# Fitting a helical minibinder to a SPOR domain-containing protein

A surface that mixes aromatic rings with charged groups poses a chemical problem: a binder must shield the rings from water without stranding the charges. Our target, a SPOR domain-containing protein from Allobacillus, presents such a surface. Its strands carry tryptophans, leucines and a lysine, while a neighboring loop is acidic.

The structures and all effects on binding described here come from a prediction model, not from laboratory tests.

Target sequence: MIWVKAQDQDSLLQVNQLLIKGKKIEGIIQWHPLQKWSEIVGKYDSEERAQAVLDDIFRVVEESNGHFVTYTMPEQ

Starting binder, a 92-residue minibinder: SKKQQILNEINEIEQQAKNAKTQIEALKTLANLNMLAKKAGKDVGGKKELRKLRRKMIAEFDEIVAENKSAEEVKQILYPLIKEQREIVKAQ

The two are predicted to dock like this:
Amino acid sequence: MIWVKAQDQDSLLQVNQLLIKGKKIEGIIQWHPLQKWSEIVGKYDSEERAQAVLDDIFRVVEESNGHFVTYTMPEQ
Amino acid sequence: SKKQQILNEINEIEQQAKNAKTQIEALKTLANLNMLAKKAGKDVGGKKELRKLRRKMIAEFDEIVAENKSAEEVKQILYPLIKEQREIVKAQ
């Protein structure tokens, strides 16, 4: 379970999925059983940097061994 | 209307808060309220007031996690935030 603070410092999401969209990372949340909400949680200088951030998120989640995780999206 | 739709969604979030039995369920409700405030600012107005409220929600989240507050403690934080958001939206 992961809680993401977006780059804008105003948004808090419990995300179901994280996706690379070019230089951006999109968070998907389940608002209702049949309704999803998407939000850009970070924008980076390259797709490679966005992928590195996503890899770091996955590493932090894996290392938590199923525990509660809060992740703050890097500014860059 | 978009205003009435947002008010209906705030009512749904209030029901989520009342039904929350765990810290995680209550925190999910807080996150939903935070994102609805962003949608409300876009759809209805009151962006400055709603942004201040959203930042307050983030600060409360940090304290809840740091202090490992109970579900009931989180709900006591939620209800005033829900009321404030409703009042801002109604004033638009």

Each mutant changes one binder residue in the running best and is compared with that design.

## Helix 2 and the target's strands

Ala31Leu is predicted to be severely damaging. The binder's Ala31 rests against target Leu12, and with leucine in its place the model finds no reliable binding arrangement. The likely reason is space: a methyl group fits where a larger, branched chain would push the surfaces apart. Alanine stays.

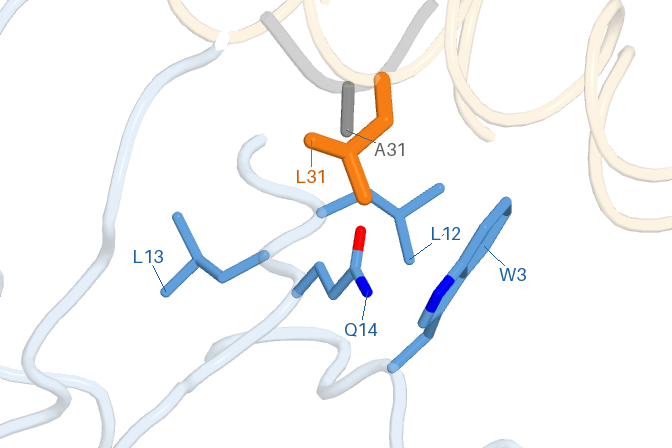
Ala31Leu near target Trp3, Leu12, Leu13 and Gln14, with the old side chain in gray, the new one in orange and target residues in blue. In every panel, a dashed line is a polar contact in that particular model; the description keeps to bonds found in a majority of the models.

Asn32Ile is predicted to be tolerated. Both the polar asparagine and the nonpolar isoleucine lie against target Trp31, so extra hydrocarbon beside this ring brings no evident benefit. The running best is unchanged.

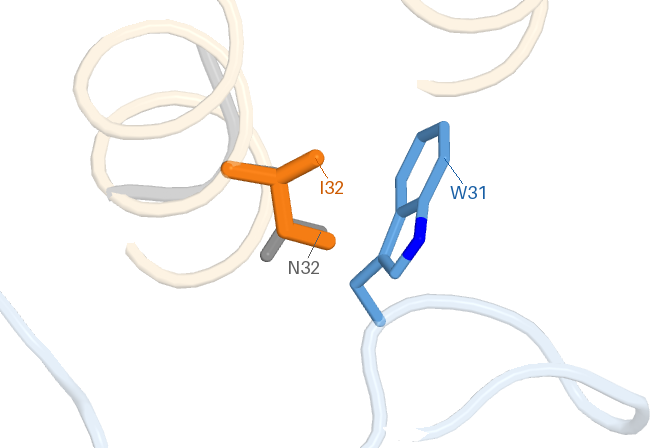
Asn32Ile beside target Trp31.

Lys39Leu gives a poorer predicted binder and is dropped. Either side chain touches target Trp37, but in the mutant the binder's Met35 loses target Ser11 and Trp37, while its Phe61 gains target Thr70. Lysine's long, flexible chain may suit this spot because it can lie along a ring while keeping its charge in water.

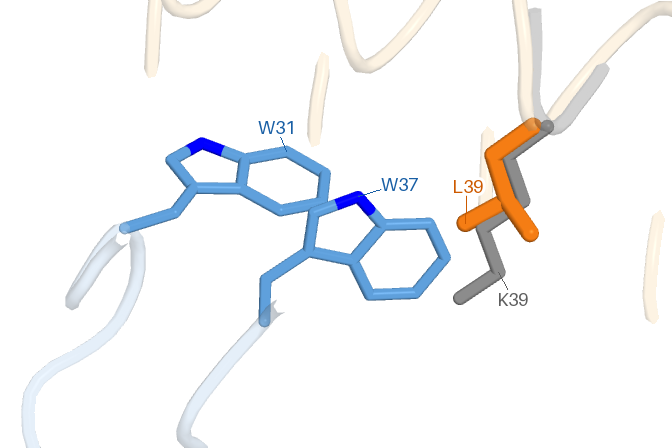
Lys39Leu with target Trp31 and Trp37.

With Leu36Ile, predicted binding is essentially unchanged. Isoleucine keeps leucine's contact with target Trp31 and also reaches target Trp37. Elsewhere, binder Gln16 and Lys28 gain hydrogen bonds and Glu9 meets target Trp31, while binder Met35 loses target Ser11. Added contacts need not add up to a better design, and leucine is retained.

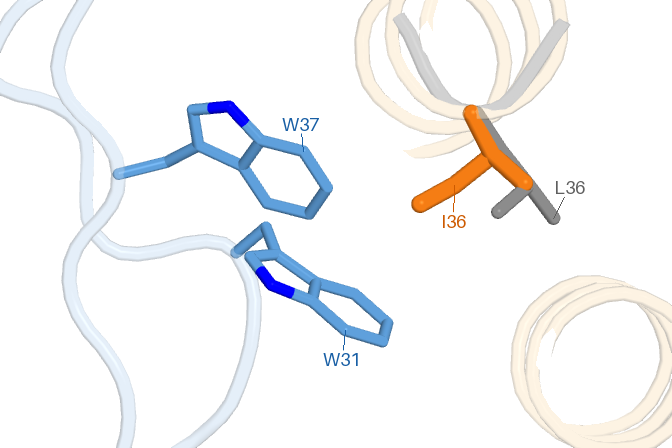
Leu36Ile with target Trp31 and Trp37.

## Helix 3 and the Asp10 loop

Ile58Tyr is predicted to be damaging. The binder's Ile58 sits against target Asp10 and Leu12, whereas the tyrosine mutant cannot be placed on the target with confidence. The ring is probably too bulky for this space, and it is not adopted.

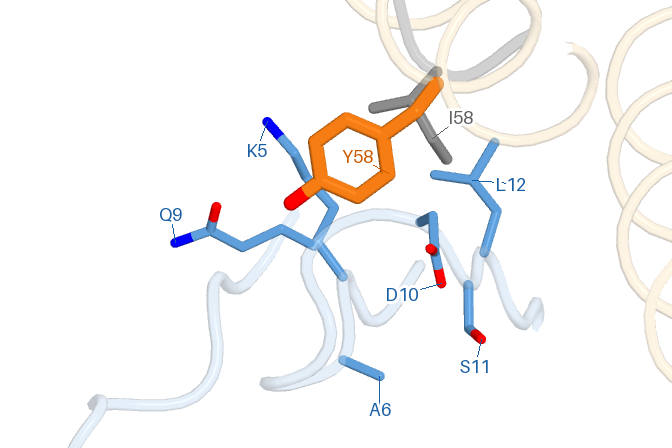
Ile58Tyr near target Lys5, Asp10, Ser11 and Leu12.

The mutation Arg55Leu is tolerated in the prediction. Arginine forms a salt bridge with target Asp10, and leucine keeps only a nonpolar contact there. Binder Arg54 now forms a salt bridge with the same aspartate, which may make up for the loss. With no net gain, Arg55 remains.

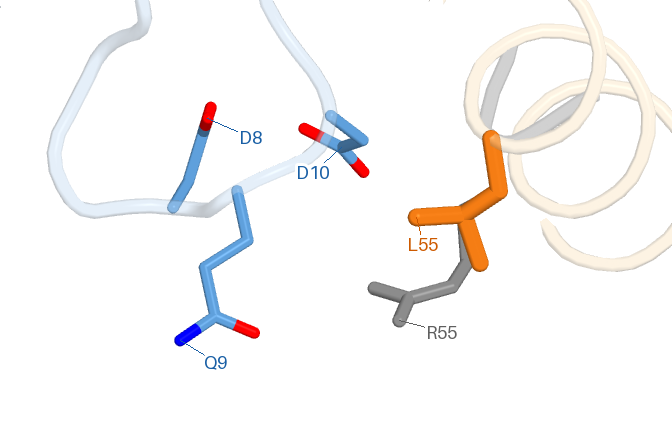
Arg55Leu beside target Asp8, Gln9 and Asp10.

Ile58Val makes little difference to predicted binding. Valine, one carbon smaller, still touches target Asp10 but no longer reaches target Leu12, and binder Arg54 picks up a salt bridge with target Asp8. Together with the tyrosine result, this suggests that position 58 accepts a little shrinkage more readily than a large ring. The running best keeps isoleucine.

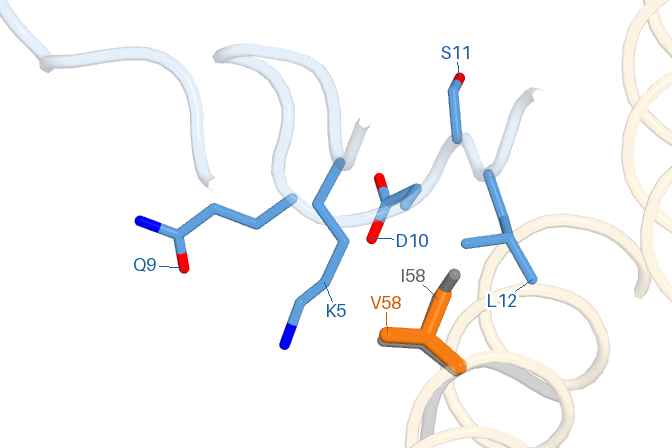
Ile58Val near target Lys5, Asp10, Ser11 and Leu12.

## Helix 1 and His32

Glu12Thr is predicted to be advantageous and becomes the running best. Glutamate forms a hydrogen bond with target His32, while threonine only grazes that residue, so the contacts do not explain the gain. One possibility is that a short, neutral side chain costs less to hold at the interface than a long, charged one.

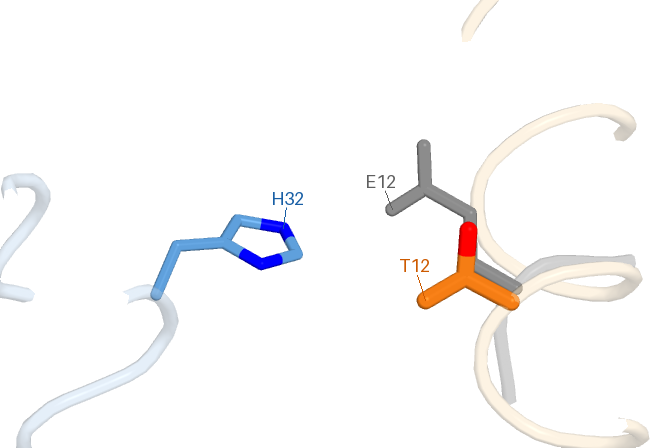
Glu12Thr beside target His32.

## Charged side chains along helix 3

Arg51Glu yields a poorer predicted binder. Arginine lies against target Asp10, whereas glutamate makes no lasting contact with the target. Binder Lys38 and Arg54 form salt bridges with Asp10 instead, but binder Asn34 loses its hydrogen bond to that residue's backbone, and Arg54 loses its bond to target Ser11. An acid facing an acidic loop plausibly repels it and unsettles the surrounding network. Arg51 is kept.

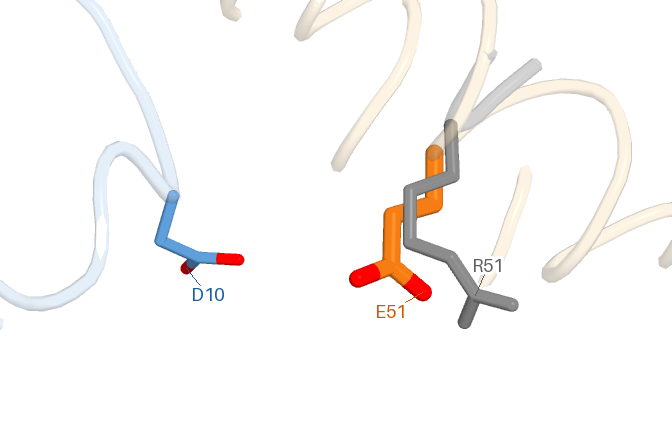
Arg51Glu beside target Asp10.

Asp62Asn is damaging in the prediction and is set aside. The binder's aspartate forms a salt bridge with target Lys5, and asparagine holds no persistent contact. Because the two side chains are nearly the same size and shape, the negative charge is probably what matters.

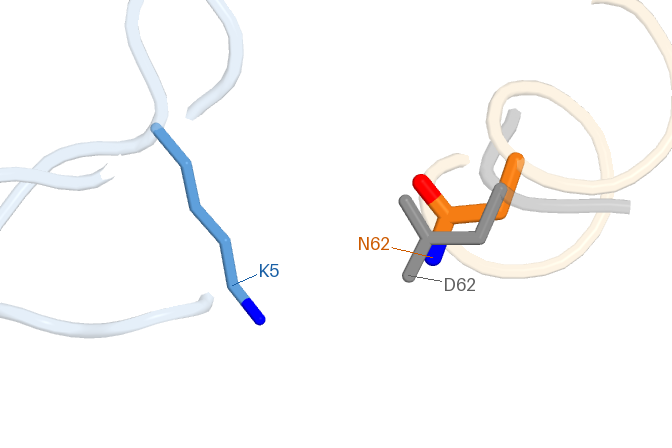
Asp62Asn beside target Lys5.

## The patch around Trp3 and Phe68

Phe61Gln produces a far poorer predicted binder. The binder's phenylalanine nestles against target Trp3, Leu12 and Phe68, and with glutamine no convincing complex emerges. A flexible, polar amide is presumably a weak substitute for a broad ring on this nonpolar patch. The mutation is discarded.

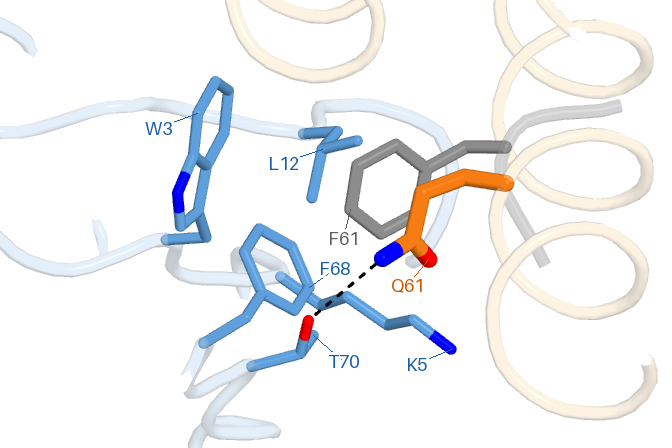
Phe61Gln among target Trp3, Lys5, Leu12, Phe68 and Thr70.

Phe61Tyr gives a better predicted binder and is carried forward alongside Thr12. Tyrosine preserves the contacts with target Trp3, Leu12 and Phe68, and it also touches and hydrogen-bonds to target Thr70, although binder Ala31 loses a contact with Trp3. The gain likely comes from keeping the ring while adding a hydroxyl where a polar partner is within reach.

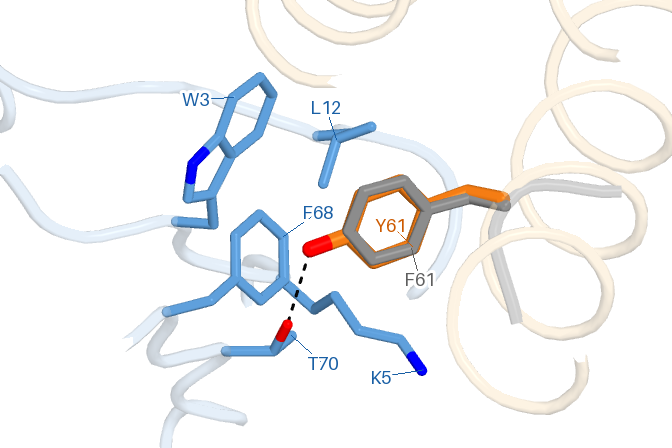
Phe61Tyr among target Trp3, Lys5, Leu12, Phe68 and Thr70.

## Around Trp31

Glu9Trp is predicted to be damaging. In the running best, the binder's Glu9 forms hydrogen bonds with target Trp31 and His32. Tryptophan merely leans on Trp31, and binder Leu36 loses its contact with that ring. Contacts gained by binder Gln16, Ile24 and Ala31 apparently do not compensate. Glutamate stays, and its advantage may be that it can accept hydrogen bonds from ring NH groups.

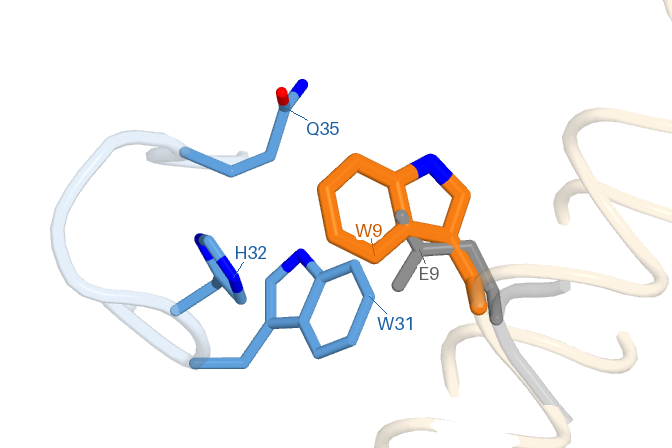
Glu9Trp near target Trp31, His32 and Gln35.

For Asn32Asp, the predicted effect is advantageous, and it joins Thr12 and Tyr61 in the running best. Aspartate touches target Trp31 just as asparagine does, so the contacts leave the improvement unexplained. Isoleucine was neutral here in an earlier background, which hints that charge helps more than added nonpolar surface, though no new salt bridge appears.

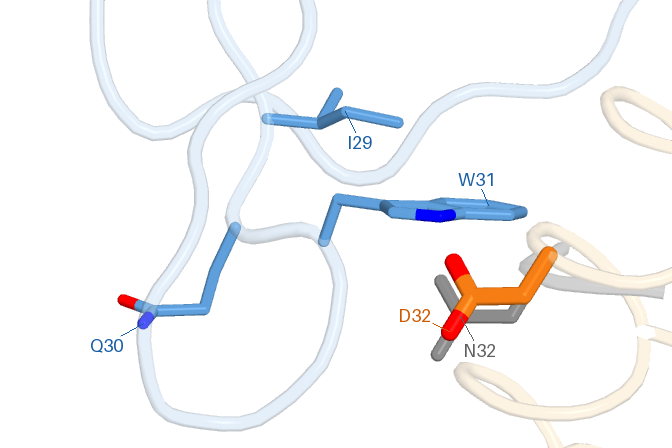
Asn32Asp near target Ile29, Gln30 and Trp31.

## The end of helix 3 and the adjoining loop

Tyr61Ile is predicted to be severely damaging. The binder's tyrosine touches target Trp3, Lys5, Leu12 and Phe68 and hydrogen-bonds to target Thr70, while the isoleucine mutant has no dependable modelled placement. Since both glutamine and isoleucine fare badly, this position seems to need a flat aromatic ring, and hydrophobicity alone is not enough. Tyrosine is retained.

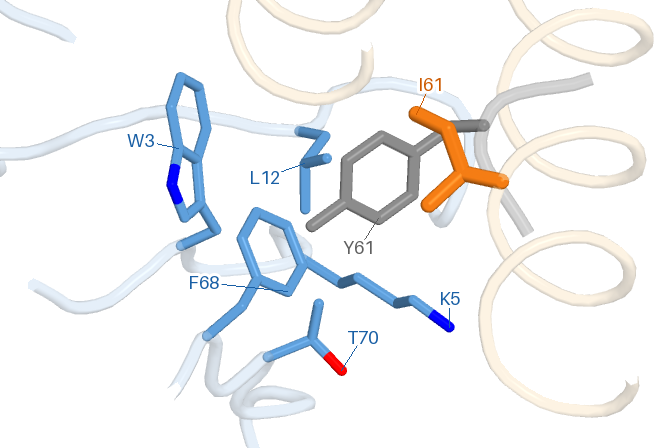
Tyr61Ile among target Trp3, Lys5, Leu12, Phe68 and Thr70.

Lys69Leu leaves predicted binding about where it was. Neither side chain at this binder loop position stays in touch with the target, so a change of chemistry has little to act on. The mutation is not carried forward.

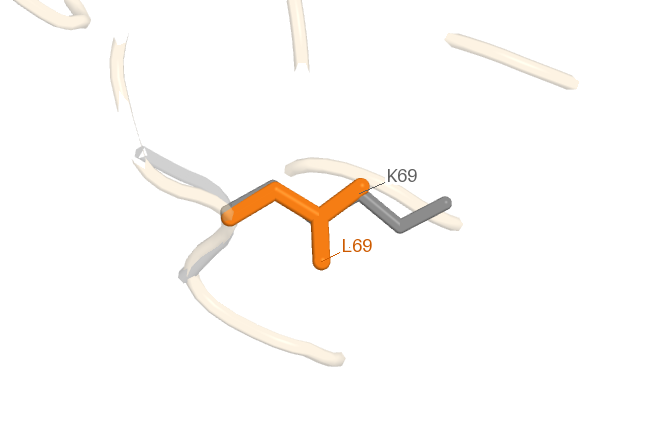
Lys69Leu, with no target residue close enough to be drawn.

## The complete interface

The best design overall combines Glu12Thr, Asn32Asp and Phe61Tyr. It is a far better predicted binder than the starting design, and its interface is modelled with confidence.

Final binder: SKKQQILNEINTIEQQAKNAKTQIEALKTLADLNMLAKKAGKDVGGKKELRKLRRKMIAEYDEIVAENKSAEEVKQILYPLIKEQREIVKAQ

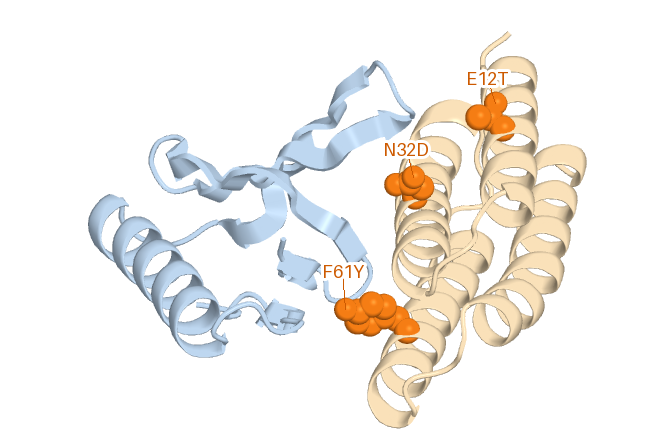
The whole final complex, with the target in pale blue, the binder in pale orange and the side chains that differ from the start as orange spheres.

## What this target wants from a binder

The predictions favor an aromatic ring at binder position 61, covering target Trp3, Leu12 and Phe68. Tyrosine does best of the residues tried and also bonds to target Thr70. Near target Leu12, they favor modest side chains: alanine at binder position 31, and isoleucine or valine at 58.

Around this core, the predictions favor complementary charge, with binder Asp62 facing target Lys5 and binder Arg51 facing target Asp10. Binder Asn34, Lys38 and Arg54 also engage the acidic loop, though they were never mutated, while the charge at binder position 55 appears dispensable.

Toward target Trp31, His32 and Trp37, the favored binder residues are mostly polar: Glu9, Thr12, Asp32 and Lys39, with leucine or isoleucine at 36. Exposed target rings do not automatically call for greasier partners.

The predictions argue against extra bulk at binder positions 31 and 58, losing the ring at 61, an acid at 51, neutralizing 62, and replacing Glu9 with tryptophan or Lys39 with leucine.